Mutating a nanobody against a DUF1140 family protein

The target is a DUF1140 family protein: MTTTDKIVQDYQIKLLKIIFKEIDNLMTKKENADINANKLAENGNSVRTSAYWKSVGNAEFYIKEIYQKLSALAEIDRLFHWSDRLHQEQLKFVSKYPKVMEKYRQTNIAGQ

The starting nanobody, numbered sequentially, is: DVQLVESGGGSVQAGGSLRLSCAASGKTFRIRAMGWFRQAPGKEREGVAAGTVSGGTTYYADSVKGRFTVSLDNAENTVYLQMNSLKPEDTALYYCAAERSGFGLLPRPSDYDYWGQGTQVTVSS

A model of the two together, with the target as the first chain:
């Protein structure tokens, strides 16, 4: 691999990691929204208030955003399928979220 | 801590309609999505329909699209499956199920945390 090729791949990995961080942040936001929704209902004798439904709605929004970011990762992998380094970085990242990745793959396959 | 009870099953002639209900009790605020499954004799349990509790996203198996509708009544903690234009191949034991993650709509049995006992639907020719 030439010096130029390595520099290009290093830059591509840096861009890919921006998307990874965005997904990590969205996963945290989704988890916090679910925790908040459940806490609101628990503290209110299982009453599902407007604040509860706002938190559930936020969690659902974050899931949609996560799926959009995962679609961006899939497109990057398709465009650069020849780069083992990019592919391995993606495999490493998605191994953090095996359940989400399984659901995402099934949704894309079944929903088409 | 969540219990699901189906009802509304029965016998109907082909072309008829049935409405299944699934009453949830207990800590229902933990549910993020619900699905309907069915199992015919000698076959594996299959997903039929699913939806998020806010009602914003739904999934239907290809074999039921346009004929079945899933809906939620949050005030009654009840989810419905309206089944129209019923066919003999719809004959099965129908199960309600719920899951806490909200991440997926394709109803796989292994992804669901809570299950009902099932209600029988029989469609005759």
């Amino acid at each position: 691999m030439t010096t130029t090729d390595k520099i290009v791949q290093d830059y591509q990995i840096k861009l890919l990691k921006i998307i990874f961080k965005e997904i990590d942040n969205l996963m945290t936001k989704k988890e916090n929204a679910d925790i908040n929704a459940n806490k609101l209902a628990e503290n209110g004798n299982s009453v599902r208030t407007s604040a509860y439904w706002k938190s559930v709605g936020n969690a659902e929004f974050y899931i949609k955003e996560i799926y959009q970011k995962l679609s961006a990762l899939a497109e990057i992998d398709r465009l650069f399928h020849w780069s083992d380094r990019l592919h391995q970085e993606q495999l490493k990242f998605v191994s953090k979220y095996p359940k989400v990745m399984e659901k995402y793959r099934q949704t894309n396959i079944a929903g088409q | 801590d969540v219990q699901l009870v189906e009802s509304g099953g029965g016998s109907v002639q082909a072309g008829g309609s049935l409405r299944l209900s699934c009453a949830a009790s207990g800590k229902t605020f933990r549910i993020r999505a619900m699905g309907w499954f069915r199992q015919a004799p000698g076959k594996e349990r299959e997903g039929v329909a699913a939806g998020t509790v806010s009602g914003g996203t739904t999934y239907y198996a290809d074999s039921v699209k346009g004929r079945f509708t899933v809906s939620l009544d949050n005030a009654e903690n009840t989810v419905y499956l309206q089944m129209n234009s019923l066919k003999p191949e719809d004959t099965a034991l129908y199960y309600c199920a719920a899951e806490r993650s909200g991440f997926g709509l394709l109803p796989r049995p292994s992804d669901y945390d809570y299950w009902g006992q099932g209600t029988q639907v029989t469609v005759s020719s």

Every structure and effect on binding here is a computer prediction, not a measurement.

Problem 1. The starting nanobody is the first template. Its Phe103, in CDR3, nestles among target residues including Met27, Ile63, Tyr67 and Val100. Claim: the F103R variant and the template are predicted to bind about equally. True or false?

Solution. False; predicted binding is far worse. No reliable pose emerges, probably because this largely nonpolar pocket suits a charge poorly.

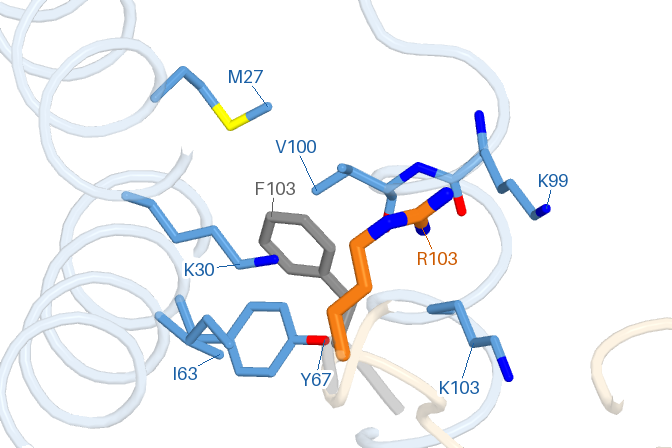
F103R overlaid on the template pose near target Met27, Ile63 and Tyr67, with the old side chain gray, the new orange and target residues blue. Here and below, any dashes link polar atoms that lie close in one sampled model; only those that persist from model to model count as bonds in the text.

Problem 2. Binder Ile31 grazes target Tyr52, Ser54 hydrogen-bonds to target Glu60, and Phe103 fills the pocket. Might I31T/S54A/F103W be expected to bind more poorly?

Solution. Yes, far poorer binding is expected, with no trustworthy placement. Tryptophan may be too bulky, and alanine lacks serine's hydroxyl, but their effects cannot be separated.

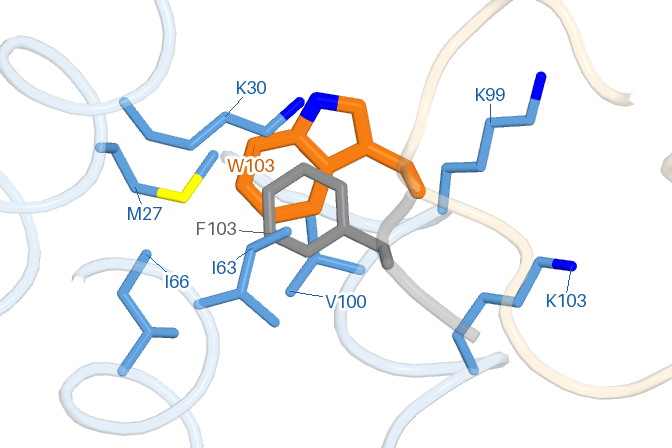
F103W overlaid on the template pose near target Met27, Ile63 and Val100.

Problem 3. Binder Arg32 forms a salt bridge with target Asp34 and a hydrogen bond with target Asn38, while Asp111 rests against target Lys103. Imagine a variant differing only by R32K/D111N. How would its predicted affinity compare?

Solution. Predicted affinity is much lower, and the pose is uncertain. Lysine may not reproduce arginine's branched hydrogen bonding, and asparagine removes a charge beside the target lysine.

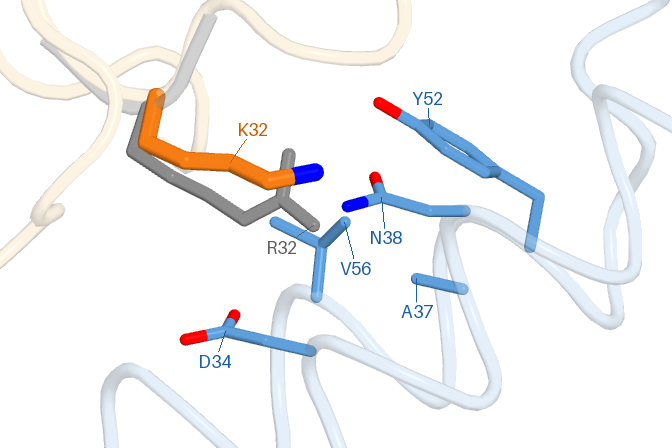
R32K overlaid on the template pose near target Asp34 and Asn38.

Problem 4. Binder Tyr59 brushes target Ala110, and Phe103 occupies the pocket. Claim: Y59G/F103L leaves predicted binding about unchanged. True or false?

Solution. False; the variant should bind worse, and it has no dependable pose. Glycine might loosen CDR2, or leucine might underfill the pocket.

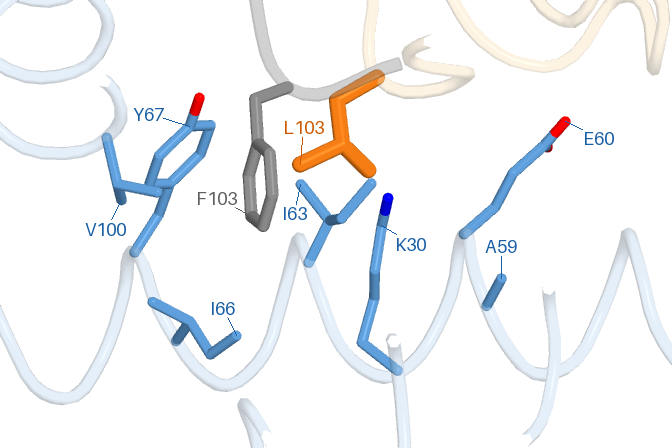
F103L overlaid on the template pose near target Ile63, Ile66 and Tyr67.

Problem 5. Binder Thr28 skims target Arg48, Ser54 bonds to target Glu60, and Ser101 makes a backbone hydrogen bond with target Lys30. Might T28G/S54N/S101E be expected to weaken binding?

Solution. Yes, much weaker binding is expected. No convincing complex forms, so contacts cannot show which mutation is responsible.

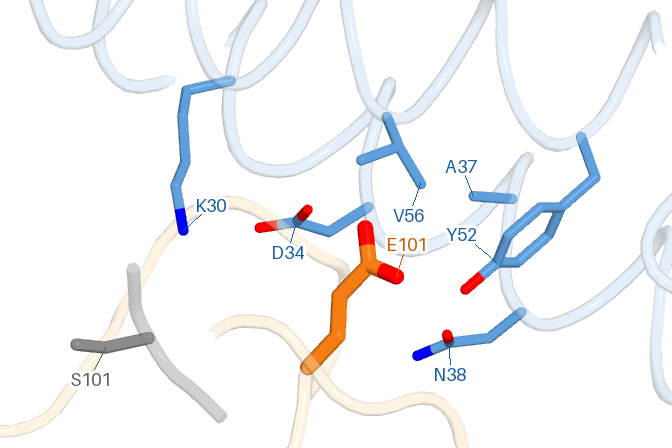
S101E overlaid on the template pose near target Lys30 and Asp34.

Problem 6. Binder Phe29, in CDR1, lies against target Asn38, Ala41, Glu42, Ser46, Arg48 and Tyr52, while Phe103 fills the pocket. Imagine changing only F29Y/F103L. How would predicted affinity compare?

Solution. It is predicted to be much higher, and this variant becomes the template. Tyr29 keeps the ring contacts and adds a hydrogen bond to target Glu42. Leu103 touches less, retaining target Ile63 and a backbone bond with target Tyr67. The added hydroxyl is a plausible cause, though neither mutation is tested alone.

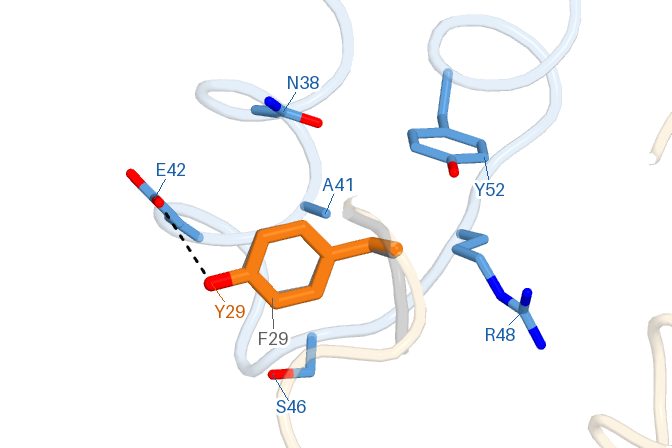
F29Y among target Asn38, Glu42, Arg48 and Tyr52.

Problem 7. Binder Arg32 holds target Asp34 and Asn38, Gly104 grazes target Tyr67 and Lys103, and Leu105 leans on target Tyr67 and Thr107. Claim: R32M/G104A/L105R matches the template in predicted binding. True or false?

Solution. True, computed binding is about equal, and the template stays. The pose differs, however: Met32, Ala104 and Arg105 now meet target Leu91, Arg105 (lightly) and Tyr104, respectively. The tie therefore says little about what the original interface tolerates.

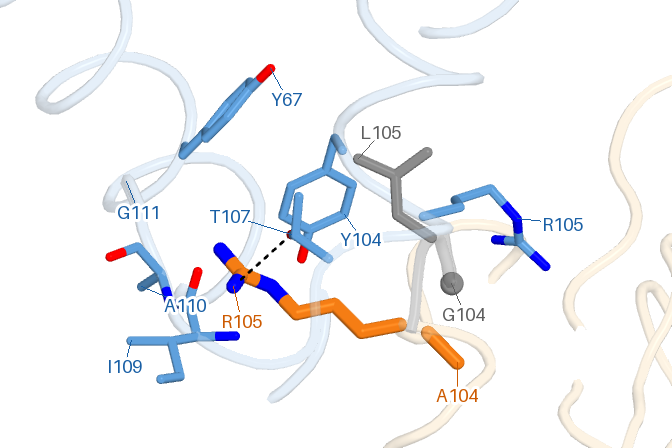
G104A/L105R near target Tyr104 and Arg105, with the template overlaid on the new pose.

Problem 8. Binder Gly104 lightly touches target Tyr67 and Lys103. Might G104R be expected to bind more poorly?

Solution. Yes, it should bind far more poorly, and no credible pose is found. A long, positive side chain may crowd this spot and repel nearby target lysines.

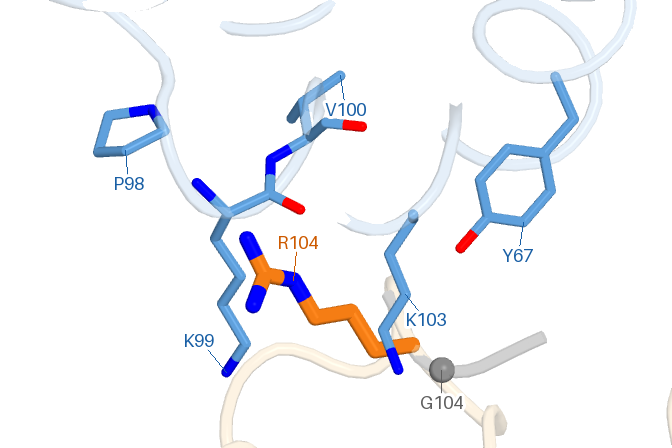
G104R overlaid on the template pose near target Tyr67, Lys99 and Lys103.

Problem 9. Binder Thr52, in CDR2, just reaches target Glu60. Imagine a variant carrying only T52H. How would its predicted affinity compare?

Solution. Modelled affinity is much lower. His52 presses against target Glu60, and binder Thr57 gains a hydrogen bond to that glutamate, so the contacts do not explain the loss.

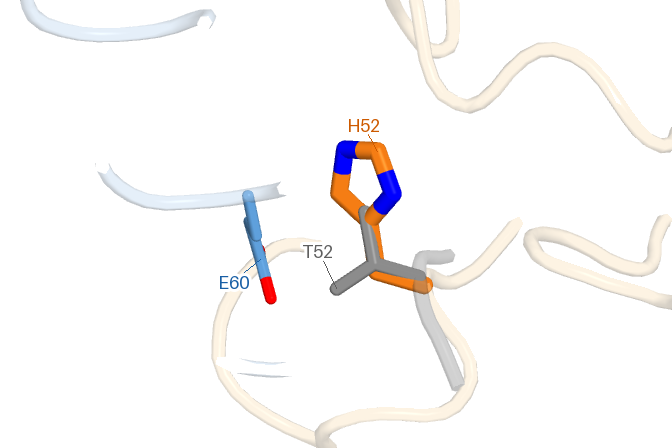
T52H beside target Glu60.

Problem 10. Binder Leu106, in CDR3, contacts target Gln106 and makes a backbone bond with target Lys103. Claim: L106M and the template should bind about equally. True or false?

Solution. True, according to the prediction, so the template stays. Met106 loses the bond but lies against target Gln106 and Thr107, suggesting that either flexible nonpolar side chain serves.

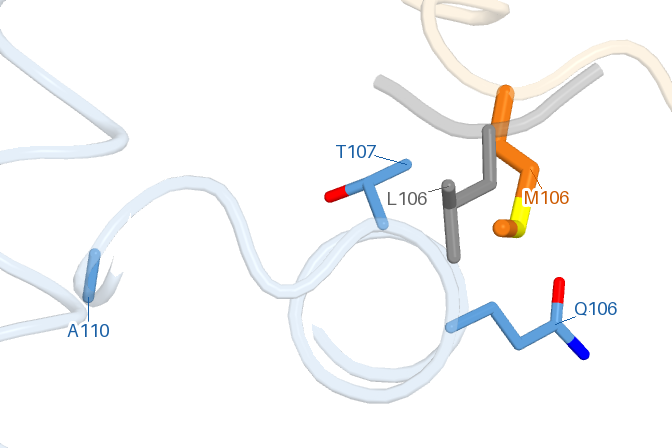
L106M beside target Gln106 and Thr107.

Problem 11. Binder Arg32 engages target Asp34, Asn38 and Val56, while Gly56 brushes target Lys64. Might R32K/G56R be expected to weaken binding?

Solution. Yes, a large loss is predicted. Lys32 keeps only the bond to target Asn38, and Arg56 merely skims target Gly57 and Glu60. Positive charge alone seems insufficient at binder position 32, although G56R may share the blame.

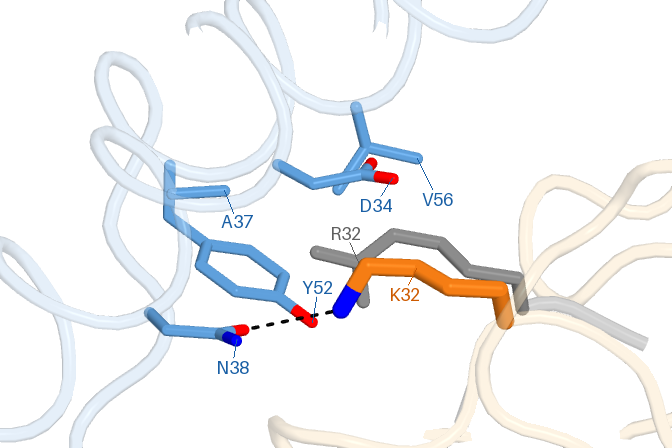
R32K near target Asp34, Asn38 and Val56.

Problem 12. Binder Leu106 still contacts target Lys103 and Gln106. Imagine changing only L106P. How would predicted affinity compare?

Solution. Higher affinity is predicted, and L106P joins the template. Pro106 has no persistent target contact here, but binder Thr52 gains a hydrogen bond to target Glu60. Proline may help by stiffening CDR3 in a useful shape, which leucine and methionine would not do.

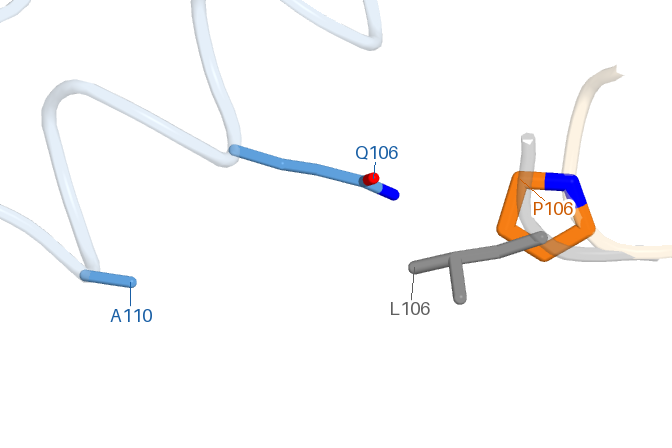
L106P near target Gln106 and Ala110.

Problem 13. Binder Gly56 now makes a backbone bond with target Lys64, Leu105 rests on target Lys103, and Arg108 pairs with target Glu102. Claim: G56E/L105D/R108Y leaves predicted binding about unchanged. True or false?

Solution. True, similar binding is computed, and the template stays. Glu56 forms a salt bridge with target Lys64, Asp105 makes backbone bonds with target Tyr67 and Lys103, and Tyr108 bonds to target Gln106. Losing the Arg108 salt bridge and the Thr52 hydrogen bond may offset these gains.

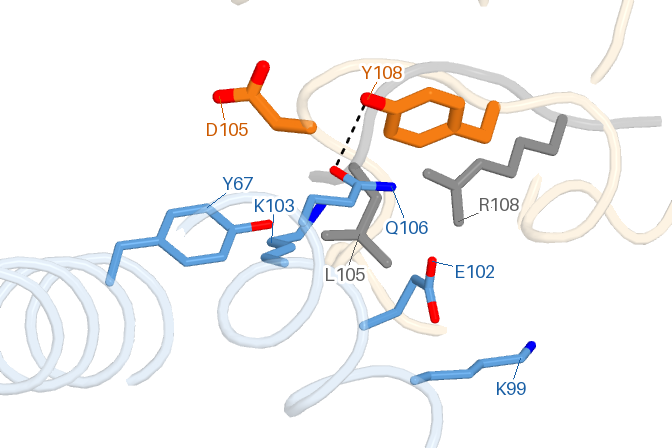
L105D/R108Y near target Tyr67, Glu102, Lys103 and Gln106.

Problem 14. Binder Ser54 and Gly56 bond to target Glu60 and Lys64, respectively, while Asp111 has no lasting contact. Might S54T/G56V/D111Q be expected to bind more poorly?

Solution. No; it should bind better, and it becomes the template. Thr54 keeps its bond and adds packing against target Val56, while Gln111 hydrogen-bonds to target Lys103. Binder Val56 only grazes the target, and Arg108 loses its salt bridge. The new contacts presumably outweigh the losses, but no single mutation can be credited.

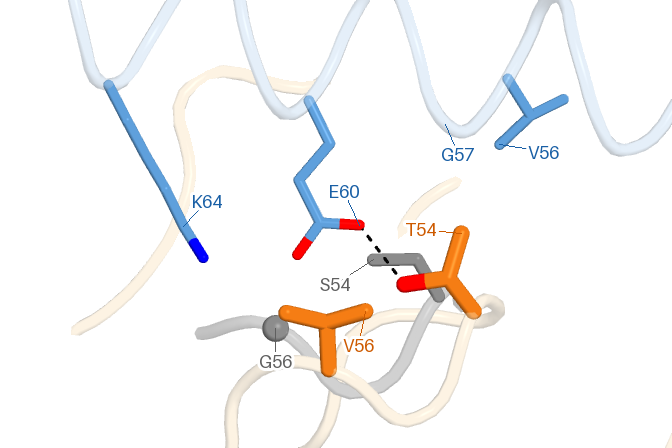
S54T/G56V near target Val56, Glu60 and Lys64.

Problem 15. Binder Tyr29 covers the patch around target Ala41 and bonds to target Glu42, while binder Val56 brushes target Glu60 and Lys64. Imagine a Y29N/V56T variant. How would its predicted affinity compare?

Solution. Expected affinity is much lower. Asn29 bonds to target Arg48 and Thr56 to target Glu60, but most of the ring's packing disappears, along with some contacts elsewhere. New polar bonds apparently cannot make up for that.

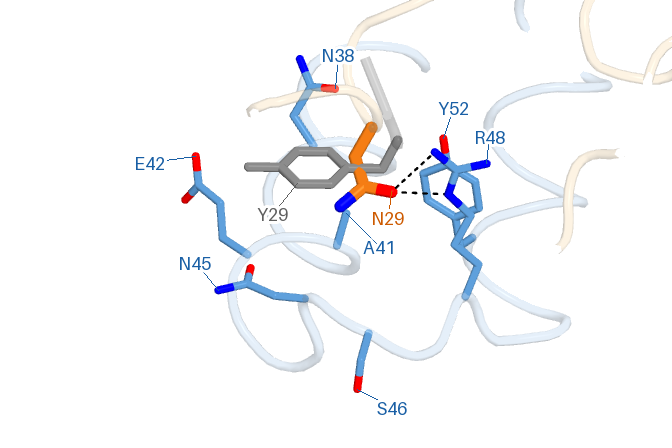
Y29N near target Ala41, Glu42 and Arg48.

Problem 16. Binder Tyr29 and Val56 sit as before, and Leu103 touches target Ile63, Lys99 and Lys103. Claim: Y29W/V56I/L103V and the template should bind about equally. True or false?

Solution. False; predicted binding is far worse. Trp29 keeps the packing without the bond to target Glu42, Ile56 stays peripheral, and Val103 no longer reaches target Lys99. Binder Gly104 and Pro106 also lose the backbone bonds they make with target Lys103 in this template. The missing hydroxyl and shorter pocket residue may both contribute.

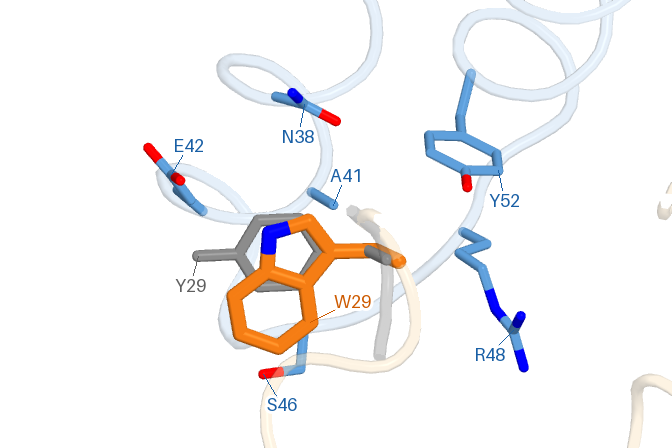
Y29W among target Asn38, Glu42, Arg48 and Tyr52.

The best design, F29Y/S54T/G56V/F103L/L106P/D111Q, is predicted to bind far better than the start: DVQLVESGGGSVQAGGSLRLSCAASGKTYRIRAMGWFRQAPGKEREGVAAGTVTGVTTYYADSVKGRFTVSLDNAENTVYLQMNSLKPEDTALYYCAAERSGLGLPPRPSQYDYWGQGTQVTVSS

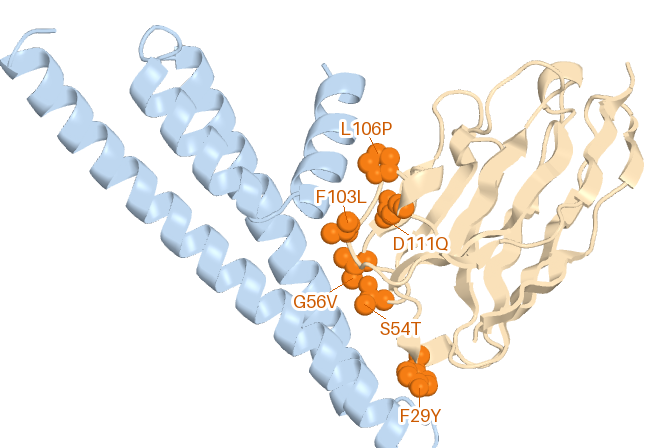
The final complex, with the target pale blue, the binder pale orange and mutated side chains as orange spheres.

In CDR1, the predictions favor Tyr29, whose ring covers the patch around target Ala41 while its hydroxyl reaches target Glu42, and Arg32, which grips target Asp34 and Asn38. In CDR2, they favor small hydroxyl side chains at positions 52, 54 and 57 around target Glu60. Framework Asn74 and Asn77, never varied, bond to target Arg48.

In CDR3, they favor nonpolar leucine or phenylalanine at position 103 against target Ile63, with Gly104, Pro106 and Gln111 gathered around target Lys103. They argue against arginine at binder positions 103 and 104 and histidine at 52, and, less directly, against lysine at 32 and asparagine or tryptophan at 29.